Scientist: The target is Damage response protein 1 from Golovinomyces cichoracearum: MSLLERASHLKPASPPSIPAAPIPTVFRTFTPPALLPFNGQNDMPVFLAVRGKVYDVSVGRSFYGPGGPYENFAGRDASRGLAKGSFDVEMLTKDLEGPLDTLDDLNAEELESLQGWEDKFNEKYLVVGKLISVKQEQEQKNEKPKA

The starting binder is: LVEEFRRLSPEQREKLKEKKREILAEDPKKTTVRRMLDTAERAEYDPEAWEELEEEDFMFLRMLLRQ

In silico complex, binder last:
Amino acid sequence: MSLLERASHLKPASPPSIPAAPIPTVFRTFTPPALLPFNGQNDMPVFLAVRGKVYDVSVGRSFYGPGGPYENFAGRDASRGLAKGSFDVEMLTKDLEGPLDTLDDLNAEELESLQGWEDKFNEKYLVVGKLISVKQEQEQKNEKPKA
Amino acid sequence: LVEEFRRLSPEQREKLKEKKREILAEDPKKTTVRRMLDTAERAEYDPEAWEELEEEDFMFLRMLLRQ
């Protein structure tokens, strides 16, 4: 019996070929500059970040895409804006090359609100990755060459 | 949470009307926002209009009321 060998012939094609492209299969990292193009313009998908997780909200394009009530968050870290209920530009990361928003100043009511959003997103949208800073990405590159 | 919005006070209804004016004055192309706020206005006289909205609509309306 060679059950394993037959499975190997069918499987050797791509056990490590985790769909990385439009299907959220492998945890991908995004920096704020890398996230920005996923804003629903030019037929791009709509992504946004909530509490460090990057969600594909394209099925909710009427809300999060161009012309929608939440369009300011398209391609951005939406955490502060959702927590505070504000679309002001002050809620968005000003320096995309700088550190991520720590949210350390949020009060209990704002954190509860943000948690409610995160729970809804987990139920309705796919997580396609995590948000990291440009500095964190550079540290990964520097460590790889040395190892 | 349709039930939360069936109990809006007159002050809250006026706040939504003012927010509609502000948002659409700033960006008249926000047709999705216009449609949801028009629906919320109709719901004052026809409570079944709330059934036309989705959860994200209600979350947005709640955000506007908290501003």
């Amino acid at each position: 019996m060679s059950l394993l060998e037959r499975a190997s012939h069918l499987k050797p094609a791509s056990p490590p070929s985790i769909p990385a492209a439009p299907i959220p299969t492998v945890f991908r990292t995004f920096t704020p500059p890398a996230l920005l193009p996923f804003n629903g313009q030019n037929d791009m998908p709509v992504f946004l970040a909530v509490r460090g997780k990057v969600y594909d909200v394209s099925v909710g394009r009427s809300f999060y895409g161009p012309g929608g009530p939440y369009e300011n968050f398209a391609g951005r870290d939406a955490s502060r804006g959702l927590a505070k209920g504000s679309f002001d530009v002050e809620m968005l990361t000003k320096d995309l090359e700088g550190p991520l928003d720590t949210l350390d100043d949020l009060n209990a009511e704002e954190l509860e609100s943000l948690q409610g959003w995160e729970d809804k997103f987990n139920e309705k949208y796919l997580v396609v990755g995590k948000l990291i800073s440009v500095k964190q990405e550079q540290e990964q590159k520097n460590e790889k060459p040395k190892a | 949470l349709v039930e939360e919005f069936r109990r809006l006070s007159p002050e809250q209804r006026e706040k939504l009307k003012e927010k509609k004016r502000e948002i659409l004055a700033e960006d008249p192309k926000k047709t999705t926002v216009r449609r949801m706020l028009d629906t919320a206005e109709r719901a004052e006289y026809d409570p079944e209009a709330w059934e036309e909205l989705e959860e994200e609509d209600f979350m947005f309306l709640r955000m506007l009321l908290r501003q």

All structures and binding outcomes here are computed, with no experiment behind them.

Take the binder substitutions E18A/L53M/Q67R first. E18 and L53 have no steady target contact, while Q67 hydrogen-bonds to the backbone of the target's G85. Good idea or bad idea for binding?

Colleague: Bad idea; predicted binding drops, so the start remains our reference. R67 only grazes the target's G85 and S86, and binder residues E56 and M59 lose some packing. The missing hydrogen bond may matter, but this mutant doesn't isolate it.

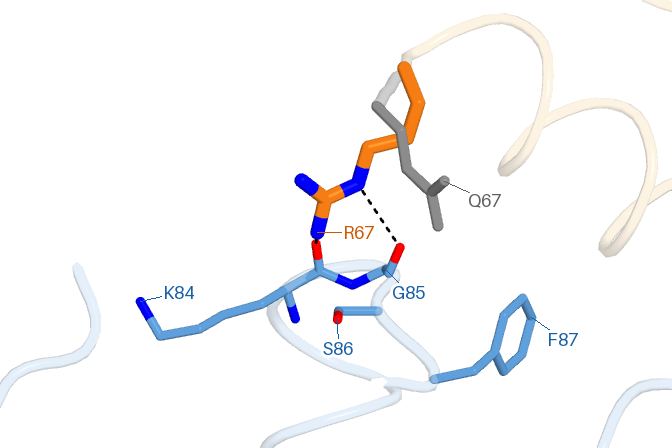
Q67R beside the target's K84, G85, S86 and F87, with the old side chain gray, the new one orange and target residues blue. Dashes in these pictures mark polar contacts in a single prediction; the text counts only contacts that most of the models share.

Scientist: F60 rests against the target's P69, Y70 and F87, with a backbone hydrogen bond to Y70. Does the F60Y mutant hold on as well?

Colleague: Yes, and even better in the prediction, so it becomes the reference. Tyrosine keeps the same contacts. Its ring presumably still suits those proline and aromatic surfaces, but the contacts don't explain the gain.

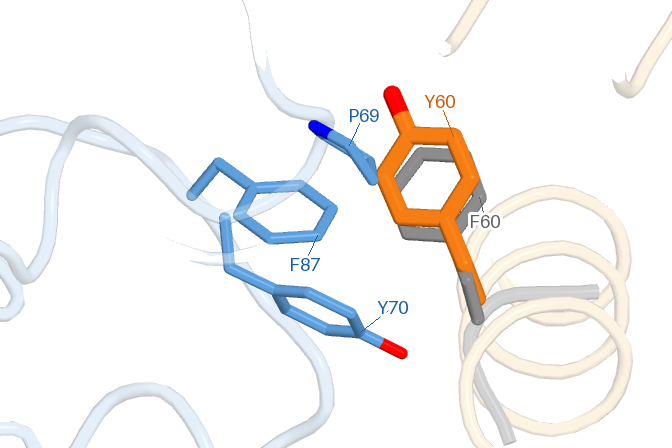
F60Y with the target's P69, Y70 and F87.

Scientist: E56 packs against the target's F63 and Y64, hydrogen-bonds to Y64, Y125 and, through backbone, Y70, and forms a salt bridge with K124. Would E56N bind any differently?

Colleague: Yes, far more weakly by prediction, with no reliable bound arrangement. The shorter, neutral asparagine cannot make that salt bridge, which may matter in this setting.

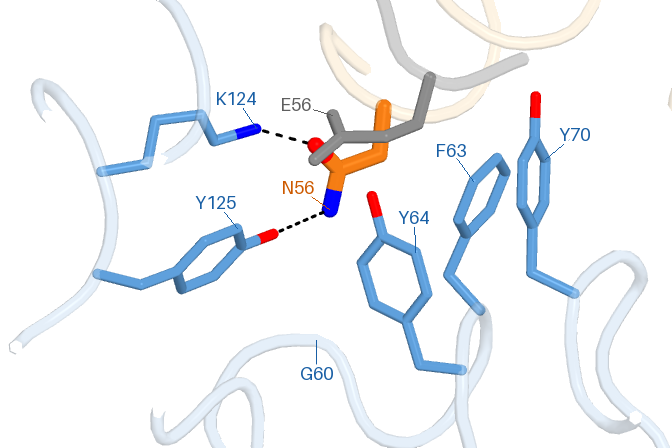
E56N amid the target's F63, Y64, Y70, K124 and Y125.

Scientist: Suppose K30R/E54R/L64A were present. K30 forms a salt bridge with the target's E71, E54 touches its F63 and pairs with its K124, and L64 has no steady contact. Would the binder be poorer?

Colleague: Yes, much poorer as modelled, and its placement is uncertain. Reversing the charge at 54 could repel the target's K124, though any of the substitutions might contribute.

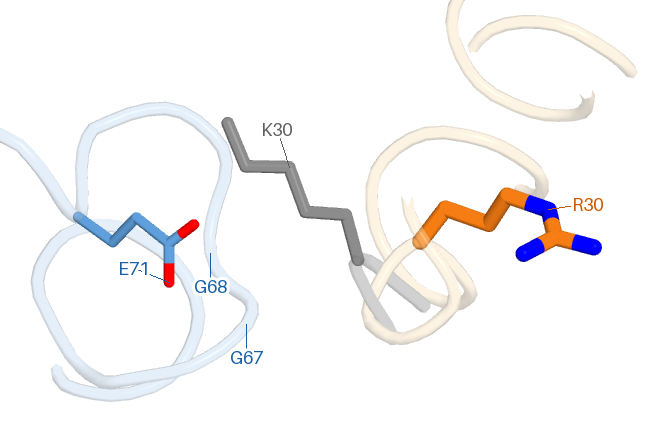
K30R near the target's G67, G68 and E71.

Scientist: T32 hydrogen-bonds to the backbone of the target's S62 and touches P69. With T32I/E54F/Q67D, which also replaces E54 and a Q67 that now just brushes the target's G85 and F87, is the binder stronger or weaker?

Colleague: Much weaker, computationally, with no convincing complex. Isoleucine lacks threonine's hydroxyl and phenylalanine lacks glutamate's charge, so lost polar contacts are plausible culprits.

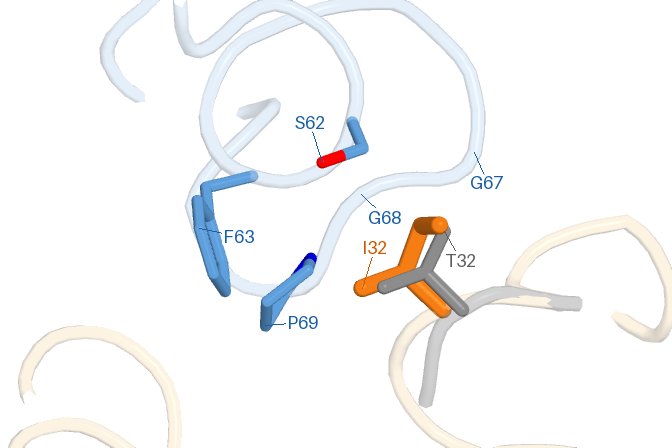
T32I, laid onto the earlier design's pose, with the target's S62, F63, G67, G68 and P69.

Scientist: M36 sits against the target's P69, D57 against its F63, and E56 has its polar network. Is M36I/E56N/D57A predicted to strengthen or weaken binding?

Colleague: Predicted to strengthen it, making this the reference. I36, N56 and A57 all meet the target's F63, and N56 hydrogen-bonds to its Y64 and Y70. The binder's T32 gains packing with the target's S62, while E54 loses its salt bridge.

E56N alone fared badly, so M36I, D57A or both change the picture. Perhaps less charge and more compact hydrophobic groups suit the F63 ring.

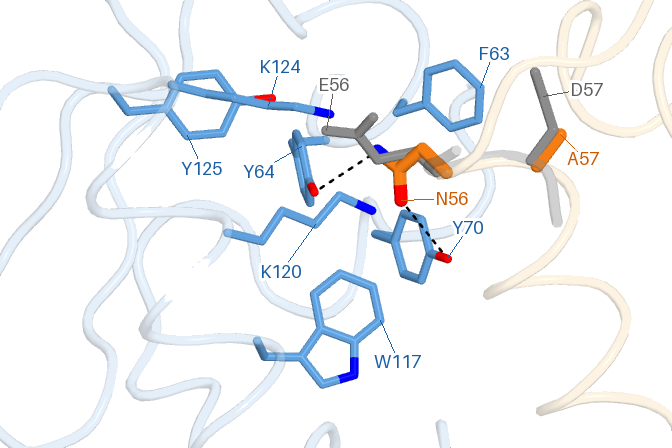
E56N and D57A with the target's F63, Y64, Y70, K124 and Y125.

Scientist: Y60 lies against the target's P69, Y70 and F87. Is Y60W a good idea or a bad one?

Colleague: A bad one; predicted affinity falls sharply. Tryptophan keeps those partners, but the binder's N56 loses its backbone hydrogen bond to the target's Y70. The larger ring may nudge the helix out of position.

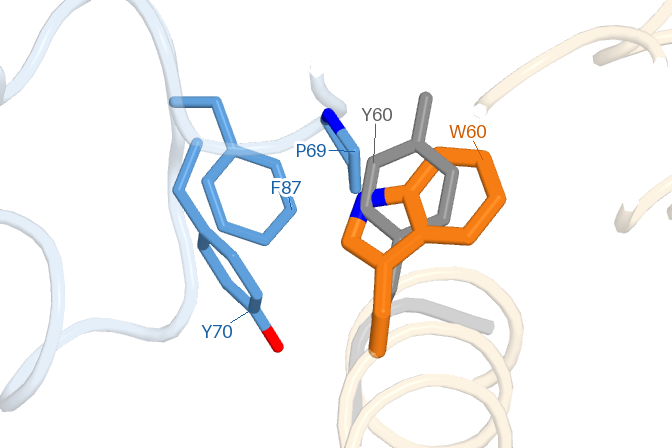
Y60W with the target's P69, Y70 and F87.

Scientist: K30 contacts the target's G67 and E71, E55 skims its K120 and K124, and R66 skims its K84. Does K30R/E55D/R66K hold on as well as the reference?

Colleague: Better, the prediction says, and all three are carried forward. R30 keeps the E71 salt bridge and hydrogen-bonds to the target's backbone at G67 and G68, plausibly because arginine offers more donors. K66 bonds to the backbone of the target's K84, D55 hardly reaches the target, and N56 loses a hydrogen bond to the target's Y70. No single substitution can take the credit.

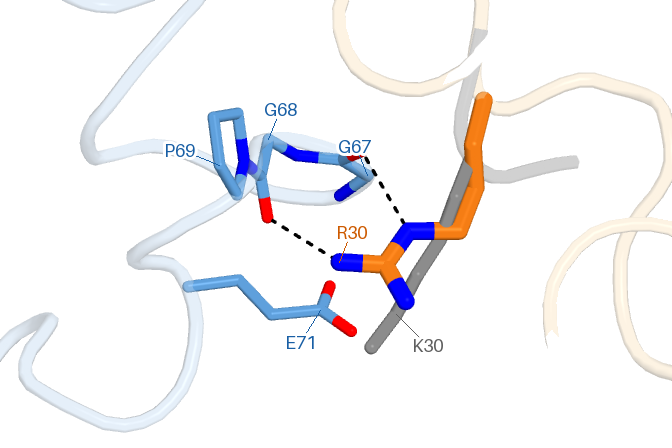
K30R with the target's G67, G68, P69 and E71.

Scientist: N56 now packs against the target's F63 and has a backbone hydrogen bond to its Y70. Would N56D change binding?

Colleague: Yes, it is expected to bind more weakly. Yet aspartate adds hydrogen bonds to the target's Y64 and Y125 and a salt bridge with K124. The contacts don't explain the drop, though stripping water from a charged group may cost more than those bonds repay.

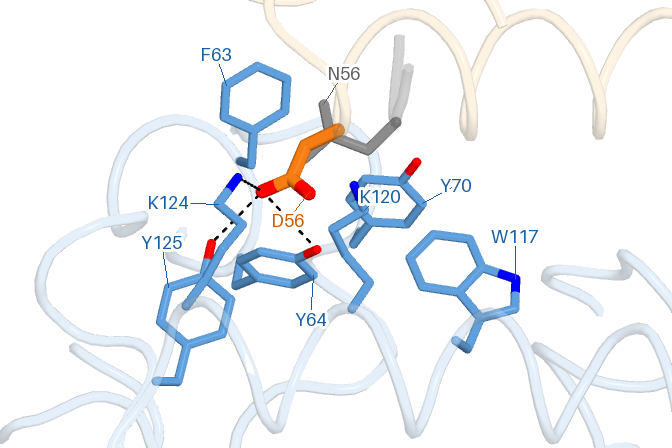
N56D with the target's F63, Y64, Y70, K124 and Y125.

Scientist: E54 and N56 both touch the target's F63, and M59 leans on its W117. Suppose we had E54M/N56V/M59I. A poorer binder?

Colleague: Yes, predicted to be far poorer, without a dependable docking position. Valine and isoleucine branch close to the backbone and may fit awkwardly here, but their effects can't be separated from E54M.

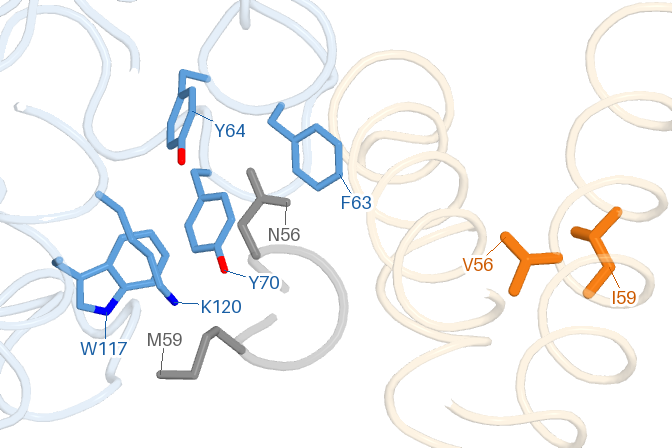
N56V and M59I, laid onto the earlier design's pose, with the target's F63, Y64, Y70, W117 and K120.

Scientist: M63 nestles against the target's G85 and F87. Would you call M63L stronger or weaker?

Colleague: Much weaker in the prediction. Leucine keeps F87 but loses G85. Elsewhere, the binder's R30 loses its hydrogen bond to the target's G67, and its D27 approaches the like-charged target E71. Methionine's longer, flexible chain probably fits where a branched one doesn't.

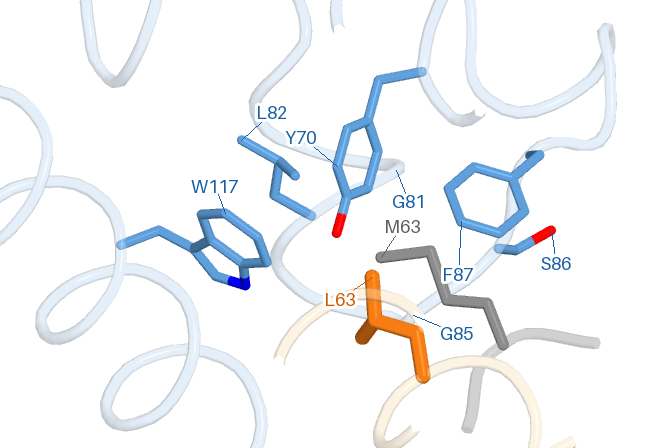
M63L with the target's Y70, G85, S86, F87 and W117.

Scientist: And E54Y/M59I/M63D, replacing the residues against the target's F63, W117 and G85/F87, respectively? Is that predicted to strengthen or weaken binding?

Colleague: To weaken it greatly, leaving no trustworthy pose. Putting a charge against the target's hydrophobic F87 is a likely problem, although the other substitutions may share the blame.

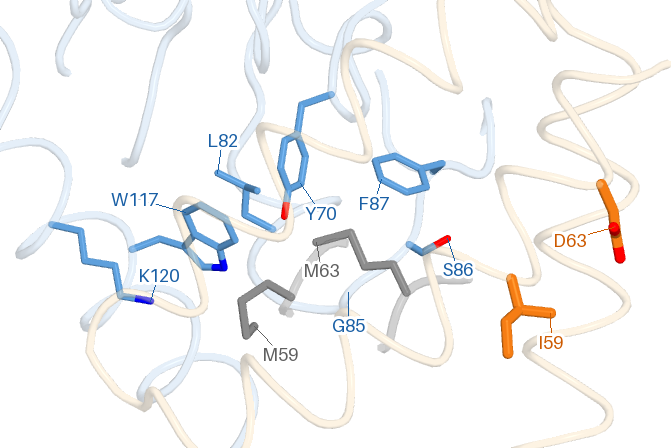
M63D and M59I, laid onto the earlier design's pose, with the target's G85, F87, W117 and K120.

Scientist: V33 touches the target's P69, E54 its F63, and D55 only just reaches its K120. V33I/E54D/D55W: good idea or bad?

Colleague: Neither, really. Predicted binding holds steady, and the reference stays. I33 extends to the target's G68, D54 keeps F63, and W55 packs against W117 and K120. The binder's N56 also gains contacts, but R30 loses its hydrogen bond to the target's G68, so gains and losses may cancel.

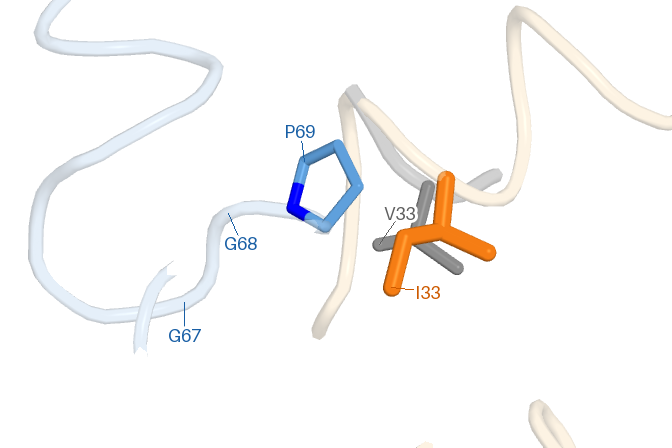
V33I with the target's G67, G68 and P69.

Scientist: T32 packs against the target's S62, F63 and P69, and hydrogen-bonds to the S62 backbone. Does T32V hold on as well?

Colleague: No, far less well as modelled. Valine has nearly the same shape and keeps the packing, but the hydrogen bond disappears. That points to threonine's hydroxyl as the important part.

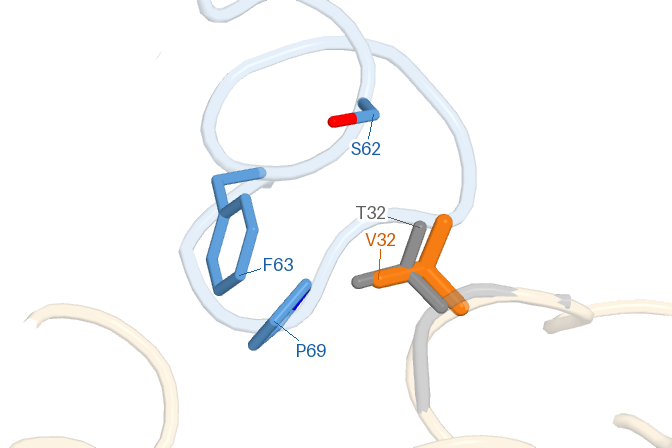
T32V with the target's S62, F63 and P69.

Scientist: D27 has no steady target contact in the reference. Would D27N bind any differently?

Colleague: Yes, more strongly by prediction, and it becomes the reference. N27 has no steady contact either, so no direct interaction explains it. D27 lay near the target's E71 in some earlier designs, so removing its charge may ease repulsion.

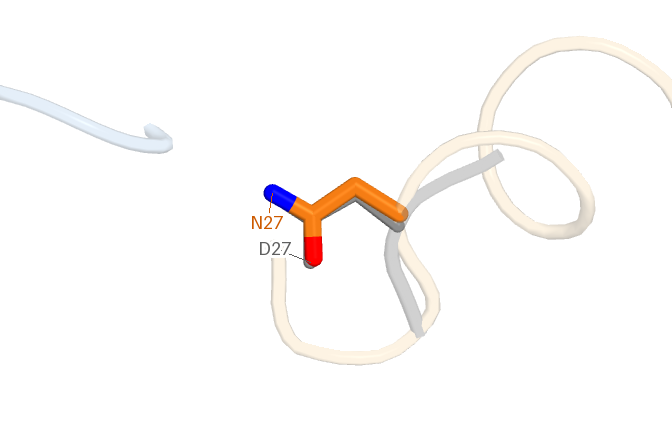
D27N, with no target residue close enough to be drawn.

Scientist: Suppose T32F replaced the threonine that bonds to the target's S62. Would binding be poorer?

Colleague: Yes, the computed binding is much poorer. Phenylalanine keeps the packing partners but, like valine, loses the hydrogen bond. The binder's I36 shifts from the target's F63 to P69, R30 loses its bond to the target's G67, and N56 gains contacts with the target's Y70. Extra bulk apparently can't replace the hydroxyl.

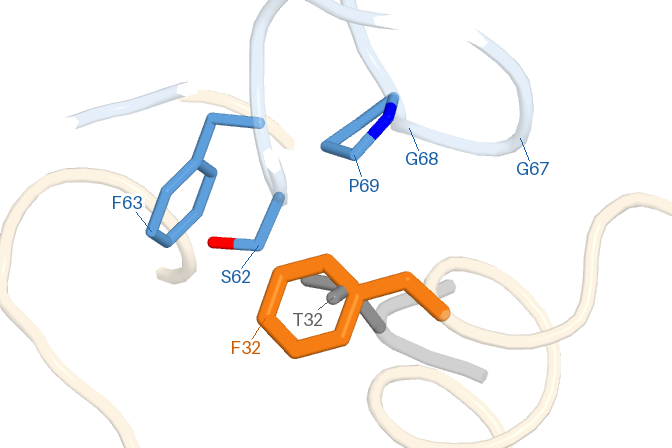
T32F with the target's S62, F63, G67, G68 and P69.

Scientist: R35 makes only glancing contact with the target's F63. Is R35D stronger or weaker?

Colleague: Much weaker, according to the prediction. D35 has no steady contact, while the binder's R30 loses its bond to the target's G67 and T32 loses its packing with the target's F63. The charge reversal may unsettle these neighbours indirectly.

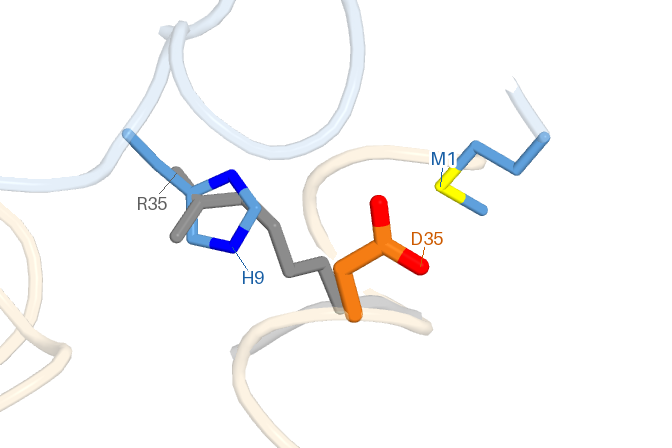
R35D, with the old binder laid onto the new pose and the target's M1 and H9 drawn.

Scientist: Which design comes out best overall?

Colleague: The one carrying D27N/K30R/M36I/E55D/E56N/D57A/F60Y/R66K, which has a confidently modelled interface and far better predicted binding than the start: LVEEFRRLSPEQREKLKEKKREILAENPKRTTVRRILDTAERAEYDPEAWEELEDNAFMYLRMLLKQ

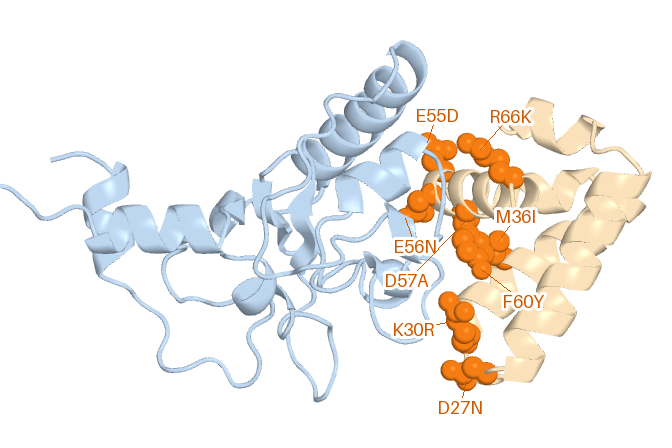
The final complex, with the target pale blue, the binder pale orange and side chains that differ from the start as orange spheres.

Scientist: So what does this target want from a binder?

Colleague: The predictions favor threonine at binder position 32, bonding to the target's S62 backbone, and tyrosine at 60, against its P69, Y70 and F87. They favor flexible methionine at 63, against the target's G85 to F87, and neutral asparagine at 27.

Other preferences are less isolated. Binder I36, N56 and A57 work as a set around the target's F63, which E54 also touches. R30 engages the target's glycine loop and E71, V33 covers its P69, and M59 covers its W117.

The predictions argue against losing the hydroxyl at 32, tryptophan at 60, leucine at 63, aspartate at 35 or 56, and E56N on its own. Added contacts alone don't guarantee better predicted binding.